# Designing a minibinder against Nse1

The target is non-structural maintenance of chromosomes element 1 homolog (Nse1) from Psyllidae.

Target sequence: MDWTNNHRFFMQYIISHRLIDKTKLEKVHEKIFGENQDLQRTLDSIDTKIPKLGLRFVQKNCESDGSVYYILIPLWYQDSVVSLNAYSEPQLNMFKSIVHKIIEEGEISVAECLHLGGEKLSLKEANDTLVGFIEANYFLRIDDHIRLSILGIHELEPYFKKYFSELLKQCNLCKSGVFYGTSCECGQYYHGYCLQRYRTAGGSDTCPSCS

Starting binder sequence: MEMSEREDEEIDKLIEEFKKIFKEAGFNPTFQFFIKFKFEDYAKEAKKSGSEEEVKKILEKMRELVKALEELLAA

Folding the sequences together gives this model.
Amino acid sequence: MDWTNNHRFFMQYIISHRLIDKTKLEKVHEKIFGENQDLQRTLDSIDTKIPKLGLRFVQKNCESDGSVYYILIPLWYQDSVVSLNAYSEPQLNMFKSIVHKIIEEGEISVAECLHLGGEKLSLKEANDTLVGFIEANYFLRIDDHIRLSILGIHELEPYFKKYFSELLKQCNLCKSGVFYGTSCECGQYYHGYCLQRYRTAGGSDTCPSCS
Amino acid sequence: MEMSEREDEEIDKLIEEFKKIFKEAGFNPTFQFFIKFKFEDYAKEAKKSGSEEEVKKILEKMRELVKALEELLAA
Repeated sequence: MDWTNNHRFFMQYIISHRLIDKTKLEKVHEKIFGENQDLQRTLDSIDTKIPKLGLRFVQKNCESDGSVYYILIPLWYQDSVVSLNAYSEPQLNMFKSIVHKIIEEGEISVAECLHLGGEKLSLKEANDTLVGFIEANYFLRIDDHIRLSILGIHELEPYFKKYFSELLKQCNLCKSGVFYGTSCECGQYYHGYCLQRYRTAGGSDTCPSCS
Repeated sequence: MEMSEREDEEIDKLIEEFKKIFKEAGFNPTFQFFIKFKFEDYAKEAKKSGSEEEVKKILEKMRELVKALEELLAA
């Protein structure tokens, strides 16, 4: 398959946004390539090119609503944490504190994030640091609250396993980490979209582990 | 063992070529840092290495990154 200027435009869009919902990606692809071009063939071509840059472009479900996204993330586990080396020790401590609260409670207010800057960061420095985390796509802001982005979840999964292993929850159906799922009284955790798939495939409405 | 001055110059030239291509791409900030840090980490490793064979391997990786980035994005 030839690599054309249309592929370069599409790839520049992907690199610029890194986190793209499926509907938007399809529309951008259609605008660049036309209606009769297969998105998957283009994605396959991309998969031949980007591993040399240490990257992969993969499909993931949003935990909150099951919607499908494509994300550009590191190919290697060790590369997934290299981005954090950009930050000072006080900034990393703030990041860890925010992550700790998000893992426990699902989200955290912007005001509480700024207080987690501690004494080592001024309020202005803490705000600039938080804005930087959001711009880096580790977190997303919804109104006055912060949660993990789907990119933050998947790019930083090895970091979370190293520093927060005791707090991380695993979906009993797919065995991947779950941040914004549901729990059963039996103590099992599930992605909402995994439960939906299970029930649609003929599973009961009760917890799969309890059945 | 110290890296030769000729290899140090090649590392610097590759860094400059990388910056030119990278500047023109308009990357997302996290991606910009990731690719830049990875490339600079190779450069640091090459300058720190005591083995000419290891330096040559690292230079090849750096050349492959620059070529891959150029092929991916350059018109």

All structures and binding effects described here are computed predictions, not laboratory measurements.

## Variant 1

How is target engagement expected to respond to the binder replacements phenylalanine 27 to leucine, leucine 72 to asparagine and alanine 75 to glycine?

Result: Probably weaker engagement, so the starting design remains the incumbent. No reliable bound arrangement emerges. Binder Leu72, on helix 3, originally nestles among target Trp3, Met11, Lys49, Ile50 and Leu53. Polar asparagine plausibly suits this mostly hydrophobic patch poorly, though the loop replacements may contribute.

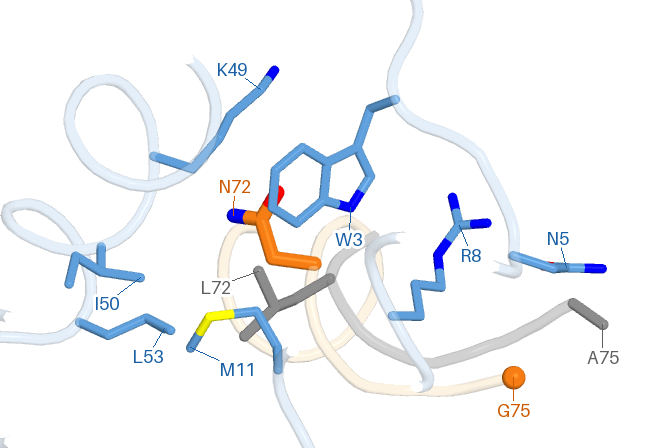
Leucine 72 to asparagine and alanine 75 to glycine near target Trp3, Arg8 and Met11, with old side chains gray, new ones orange and target residues blue. In every panel, a dashed line is a polar contact in that particular model; the text counts only contacts that most of the models share.

## Variant 2

Would leucine 65 to alanine and leucine 73 to alanine improve on the incumbent?

Result: No, the predicted change is lateral, and the incumbent stays. Shortening these binder leucines loosens their respective contacts with target Leu53 and Ile15. New contacts, including a salt bridge from binder Glu71 to target Lys49, may compensate.

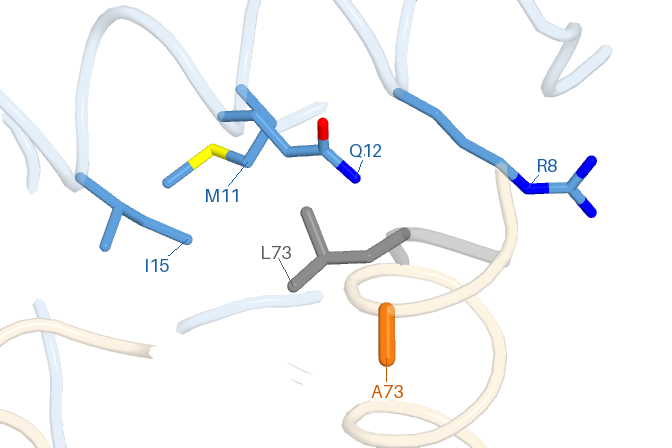
Leucine 73 to alanine near target Gln12 and Ile15.

## Variant 3

True or false: phenylalanine 33 to isoleucine, phenylalanine 37 to leucine and lysine 38 to histidine together change predicted binding very little.

Result: True, and the incumbent stays. On helix 2, binder Ile33 meets target Leu84 instead of its neighbours, binder Leu37 only grazes the surface, and the salt bridge from position 38 to target Asp79 disappears. The original contacts seem dispensable here.

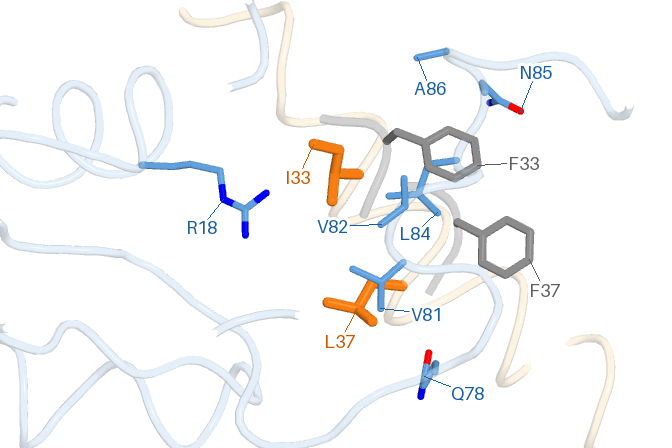
Phenylalanine 33 to isoleucine and phenylalanine 37 to leucine near target Leu84 and Asn85.

## Variant 4

Is binding increased, decreased or unchanged by proline 29 to tyrosine, leucine 72 to phenylalanine and alanine 74 to threonine?

Result: Essentially unchanged in the prediction, so nothing is kept. Binder Phe72 retains target Trp3, Met11, Ile50 and Leu53, suggesting room for a larger hydrophobic group. Binder position 29 remains unengaged, while position 74 loses its backbone hydrogen bond to target Arg8.

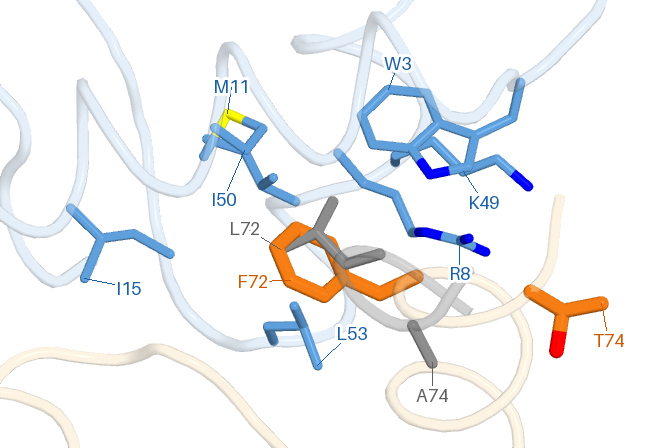
Leucine 72 to phenylalanine and alanine 74 to threonine near target Trp3, Arg8 and Met11.

## Variant 5

What happens to binding with proline 29 to valine and phenylalanine 34 to glutamate?

Result: Modelled binding is roughly unchanged, and the incumbent stays. Binder position 34 trades target Leu55, Asp79 and Val82 for Pro74 and Val81, while binder Val29 finds no lasting partner. The original phenylalanine may be getting little from this site.

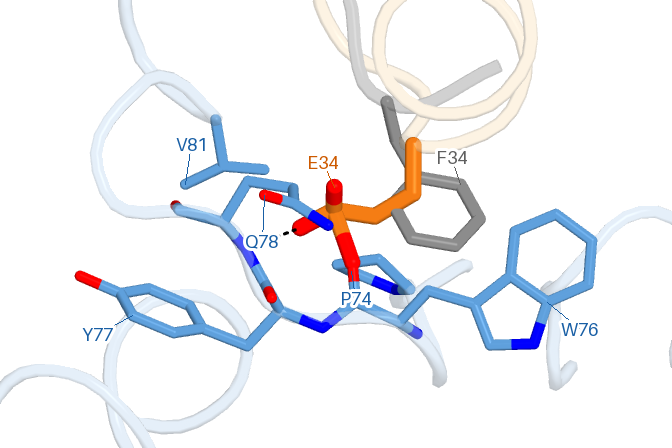
Phenylalanine 34 to glutamate near target Pro74 and Val81, with the old binder superimposed on the new pose.

## Variant 6

True or false: leucine 65 to isoleucine, glutamate 71 to phenylalanine and leucine 72 to asparagine would favor binding.

Result: False; they are predicted to disfavor it and are dropped. The binder cannot be placed with confidence. Asparagine again replaces binder Leu72, pointing to lost hydrophobic contact without isolating it as the cause.

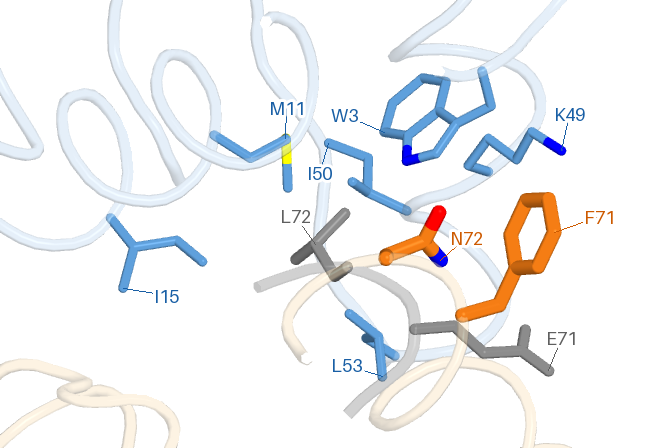
Leucine 72 to asparagine and glutamate 71 to phenylalanine near target Trp3, Lys49 and Leu53.

## Variant 7

What do you predict for engagement after asparagine 28 to tryptophan, phenylalanine 31 to serine and leucine 72 to glutamate?

Result: Weaker engagement is expected, and the incumbent stays. No convincing complex forms. Binder Phe31 previously lay against target Ile15, Arg18, Leu55 and Leu72. Removing that ring while putting a charge at binder position 72 plausibly undermines hydrophobic packing from both helices.

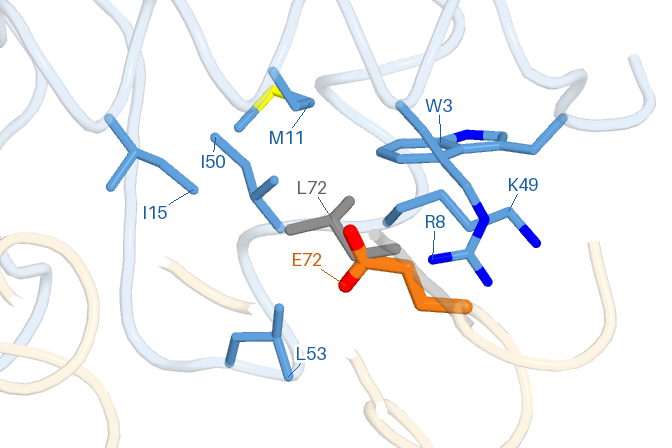
Leucine 72 to glutamate near target Met11, Ile50 and Leu53.

## Variant 8

Would a variant with threonine 30 to arginine, leucine 65 to methionine and leucine 72 to methionine improve on the incumbent?

Result: No, it is a lateral change in computed binding and is not adopted. Both methionines preserve most of the leucines' hydrophobic contacts. Binder Arg30 reaches target Ala136 and Tyr138, but sits near target Arg18, where like charges may offset any gain.

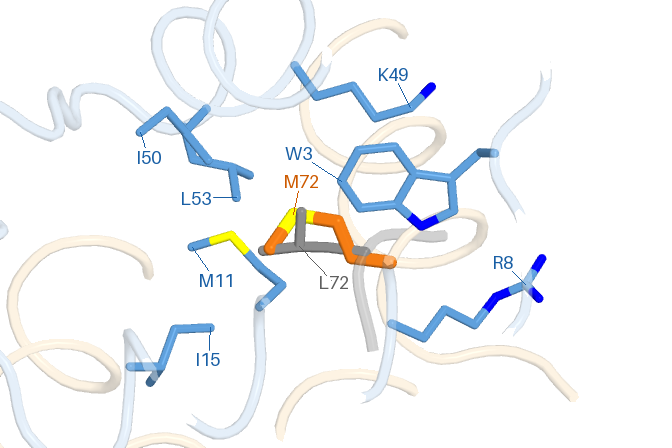
Leucine 72 to methionine near target Trp3, Met11 and Leu53.

## Variant 9

True or false: threonine 30 to lysine, phenylalanine 34 to tyrosine and phenylalanine 37 to tyrosine change binding very little.

Result: False; predicted binding improves greatly, making this the incumbent. Binder Tyr34 hydrogen-bonds to the backbone of target Gly54, Leu75 and Trp76 and rests against target Leu55 and Pro74. Its hydroxyl plausibly satisfies polar groups that phenylalanine cannot.

Binder Tyr37 moves from target Asn85 to Tyr77, which binder Lys38 and Asp41 also engage. Binder position 30 exchanges target Arg18 for Asn85. The replacements arrive together, so none earns sole credit.

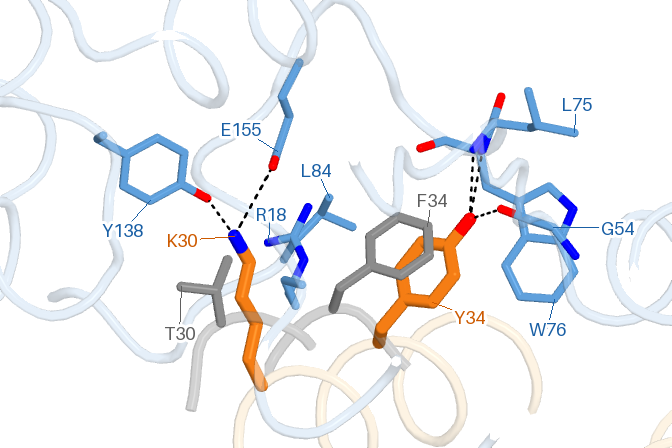
Phenylalanine 34 to tyrosine and threonine 30 to lysine near target Arg18, Gly54, Leu75 and Trp76.

## Variant 10

Is binding increased, decreased or unchanged by lysine 30 to serine, glutamate 71 to isoleucine and alanine 74 to phenylalanine?

Result: Decreased, as modelled, so the incumbent stays. Binder Ser30 gains a hydrogen bond to target Arg18, but uncharged binder Ile71 cannot keep the salt bridge to target Lys49. Binder Tyr34 and Tyr37 also shed contacts, and these losses probably outweigh the gain.

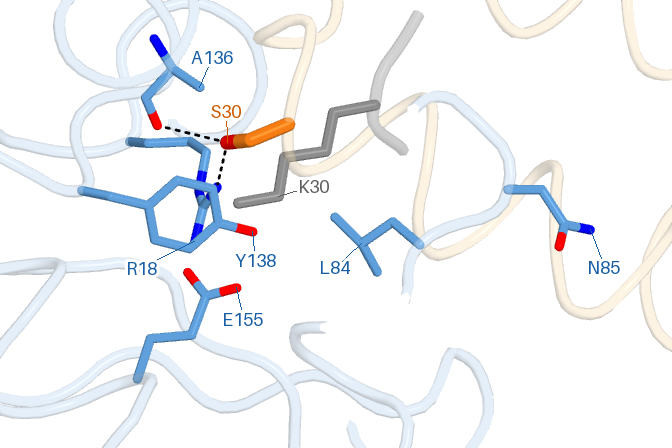
Lysine 30 to serine near target Arg18 and Asn85.

## Variant 11

What happens to binding with phenylalanine 33 to threonine, lysine 38 to leucine and leucine 73 to phenylalanine?

Result: Predicted binding gets much weaker, and the incumbent stays. Binder Thr33 loses target Ala86, binder Leu38 loses target Tyr77, and binder Phe73 turns from target Gln12 and Ile15 toward Met11 and Leu53. The binder repositions, breaking its Tyr34 hydrogen bonds to target Gly54 and Leu75, which may explain the severity.

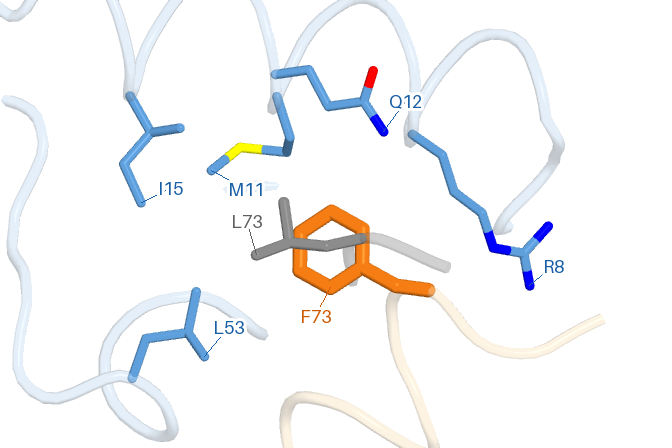
Leucine 73 to phenylalanine near target Met11, Ile15 and Leu53.

## Variant 12

True or false: lysine 30 to tryptophan, leucine 69 to tyrosine and alanine 74 to tryptophan would favor binding.

Result: True in the prediction, and this becomes the incumbent. Binder Trp30 leaves target Asn85 to cover target Arg18, Leu55 and Leu72 and hydrogen-bond to the target's Ile15 backbone. Its broad ring and NH donor seem the likeliest source of the gain, since binder Tyr69 only brushes target Leu53 and binder Trp74 merely retains a backbone hydrogen bond.

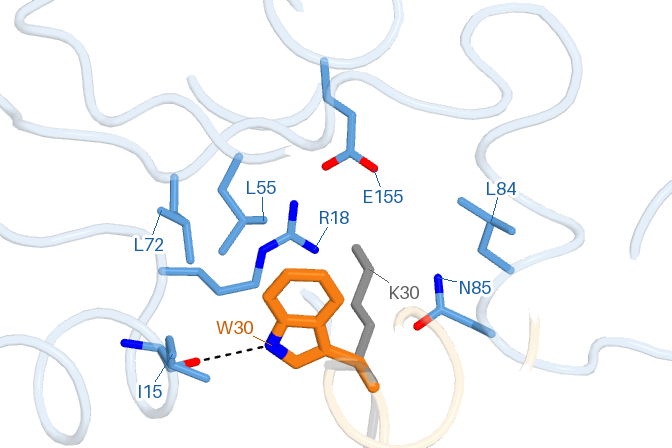
Lysine 30 to tryptophan near target Ile15, Arg18, Leu55 and Leu72.

## Variant 13

What do you predict for engagement after tryptophan 74 to valine and alanine 75 to asparagine?

Result: Stronger engagement is expected, and both replacements are kept. In the binder's tail, Val74 trades a backbone hydrogen bond with target Arg8 for packing against target Phe9. Binder Asn75 adds a backbone hydrogen bond to target Asn5, and binder Glu71 regains its salt bridge. The smaller valine may help the tail settle.

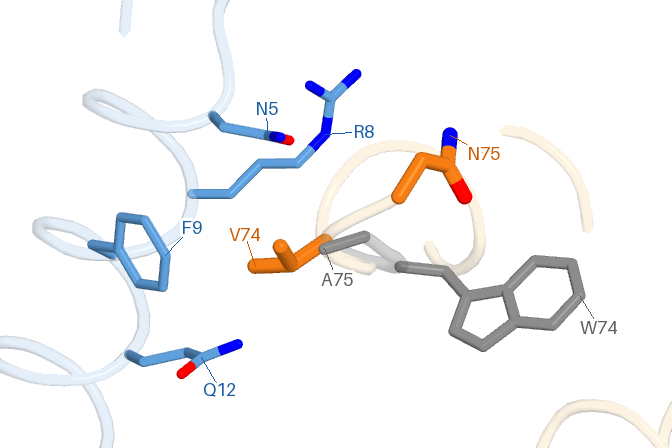
Tryptophan 74 to valine and alanine 75 to asparagine near target Asn5 and Phe9, with the old binder superimposed on the new pose.

## Variant 14

Would glycine 26 to lysine, phenylalanine 27 to asparagine and glutamate 64 to aspartate improve on the incumbent?

Result: No, a predicted setback, so nothing is kept. Binder Phe27 lies against target Gln12 and Ile15, whereas asparagine only skims Gln12. Binder positions 26 and 64 lack stable target contacts before and after, making the lost ring the likeliest cause.

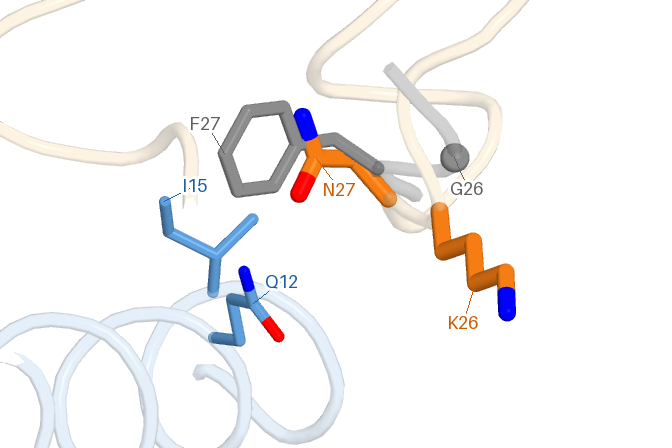
Phenylalanine 27 to asparagine and glycine 26 to lysine, with target Gln12 and Ile15.

## Variant 15

True or false: tyrosine 37 to alanine, leucine 65 to methionine and leucine 73 to phenylalanine change binding very little.

Result: False; computed binding deteriorates, and the incumbent stays. Binder Ala37 appears too short to cover target Tyr77 and Leu84. Binder Met65 keeps target Trp76 but loses Leu53, while binder Phe73 exchanges a backbone hydrogen bond to target Arg8 for contact with target Ile15. Any of these could contribute.

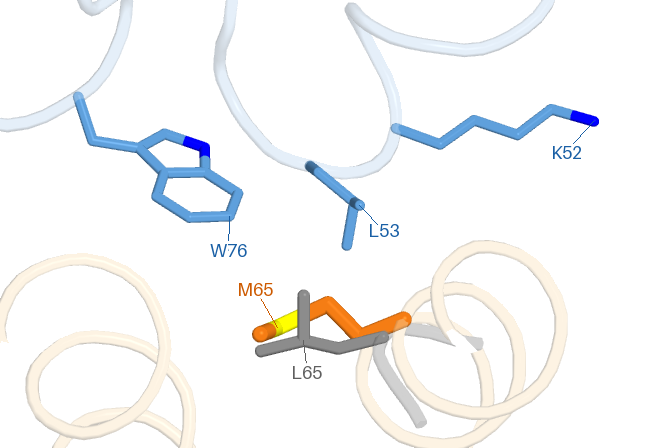
Leucine 65 to methionine near target Leu53 and Trp76.

## Variant 16

Is binding increased, decreased or unchanged by phenylalanine 33 to leucine, tyrosine 34 to isoleucine and lysine 38 to phenylalanine?

Result: Sharply decreased in the prediction, so the incumbent stays. The binder shifts, its positions 33 and 34 disengage, and its Phe38 holds target Trp76 but not Tyr77. Isoleucine lacks tyrosine's ring and hydroxyl, so the vanished hydrogen bonds to the target backbone are a plausible major cost.

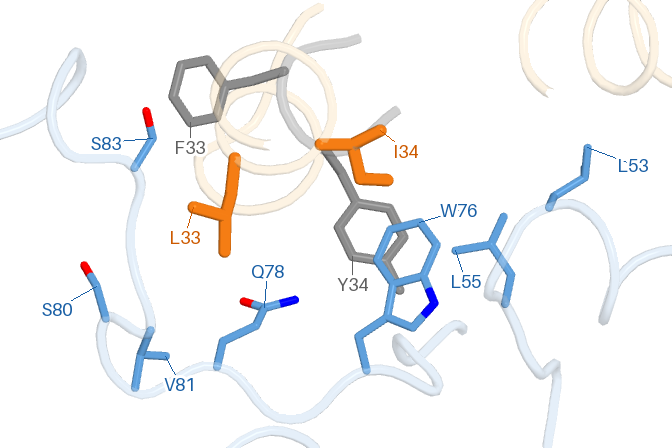
Tyrosine 34 to isoleucine and phenylalanine 33 to leucine near target Leu55 and Trp76.

## Variant 17

What happens to binding with glycine 26 to lysine alone?

Result: Predicted binding improves, and this becomes the incumbent. This binder loop position has no lasting target partner either way, and the small rearrangements elsewhere do not explain the gain. The outcome suggests that variant 14 suffers from its other replacements.

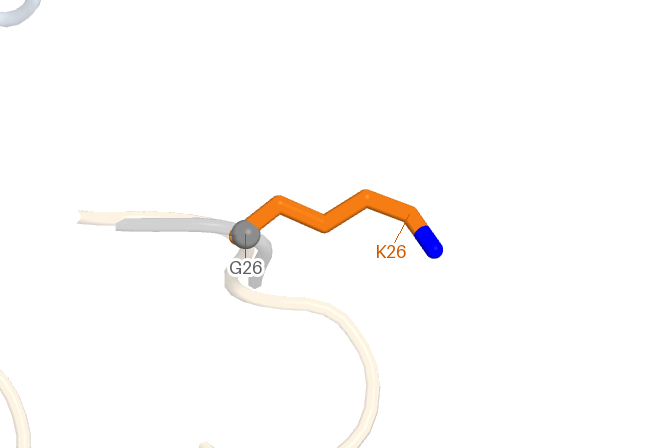
Glycine 26 to lysine, with no target residue near enough to draw.

## What the predictions favor

Variant 17 is the best design overall, with far better predicted binding than the start. It combines the replacements from variants 9, 12, 13 and 17.

Final binder sequence: MEMSEREDEEIDKLIEEFKKIFKEAKFNPWFQFYIKYKFEDYAKEAKKSGSEEEVKKILEKMRELVKAYEELLVN

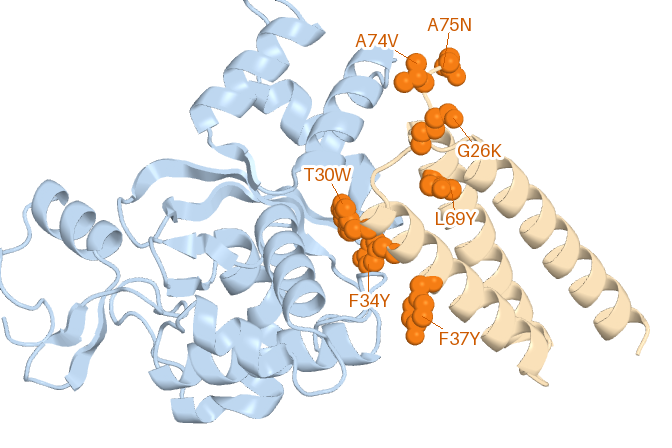
The final complex, with the target pale blue, the binder pale orange and side chains that differ from the start as orange spheres.

On binder helix 2, the predictions favor aromatic side chains with polar groups: Trp30 beside target Ile15 and Arg18, Tyr34 bonding to the backbone of target Gly54, Leu75 and Trp76, and Tyr37 against target Tyr77. Binder Lys38 and Asp41 also hold that target tyrosine, while binder Phe27 and Phe31 cover target Ile15.

On helix 3, they favor a hydrophobic position 72 facing target Met11 and Leu53, where leucine, methionine and phenylalanine all appear acceptable, and binder Glu71 paired with target Lys49. In the binder's loops, they favor Val74 with Asn75, and Lys26 for reasons that remain unclear.

The changes to avoid are inferred from combined replacements: polar or charged residues at binder position 72, phenylalanine at 73, loss of the charge at 71, and removal of the rings at 27 and 31 or the established tyrosines at 34 and 37.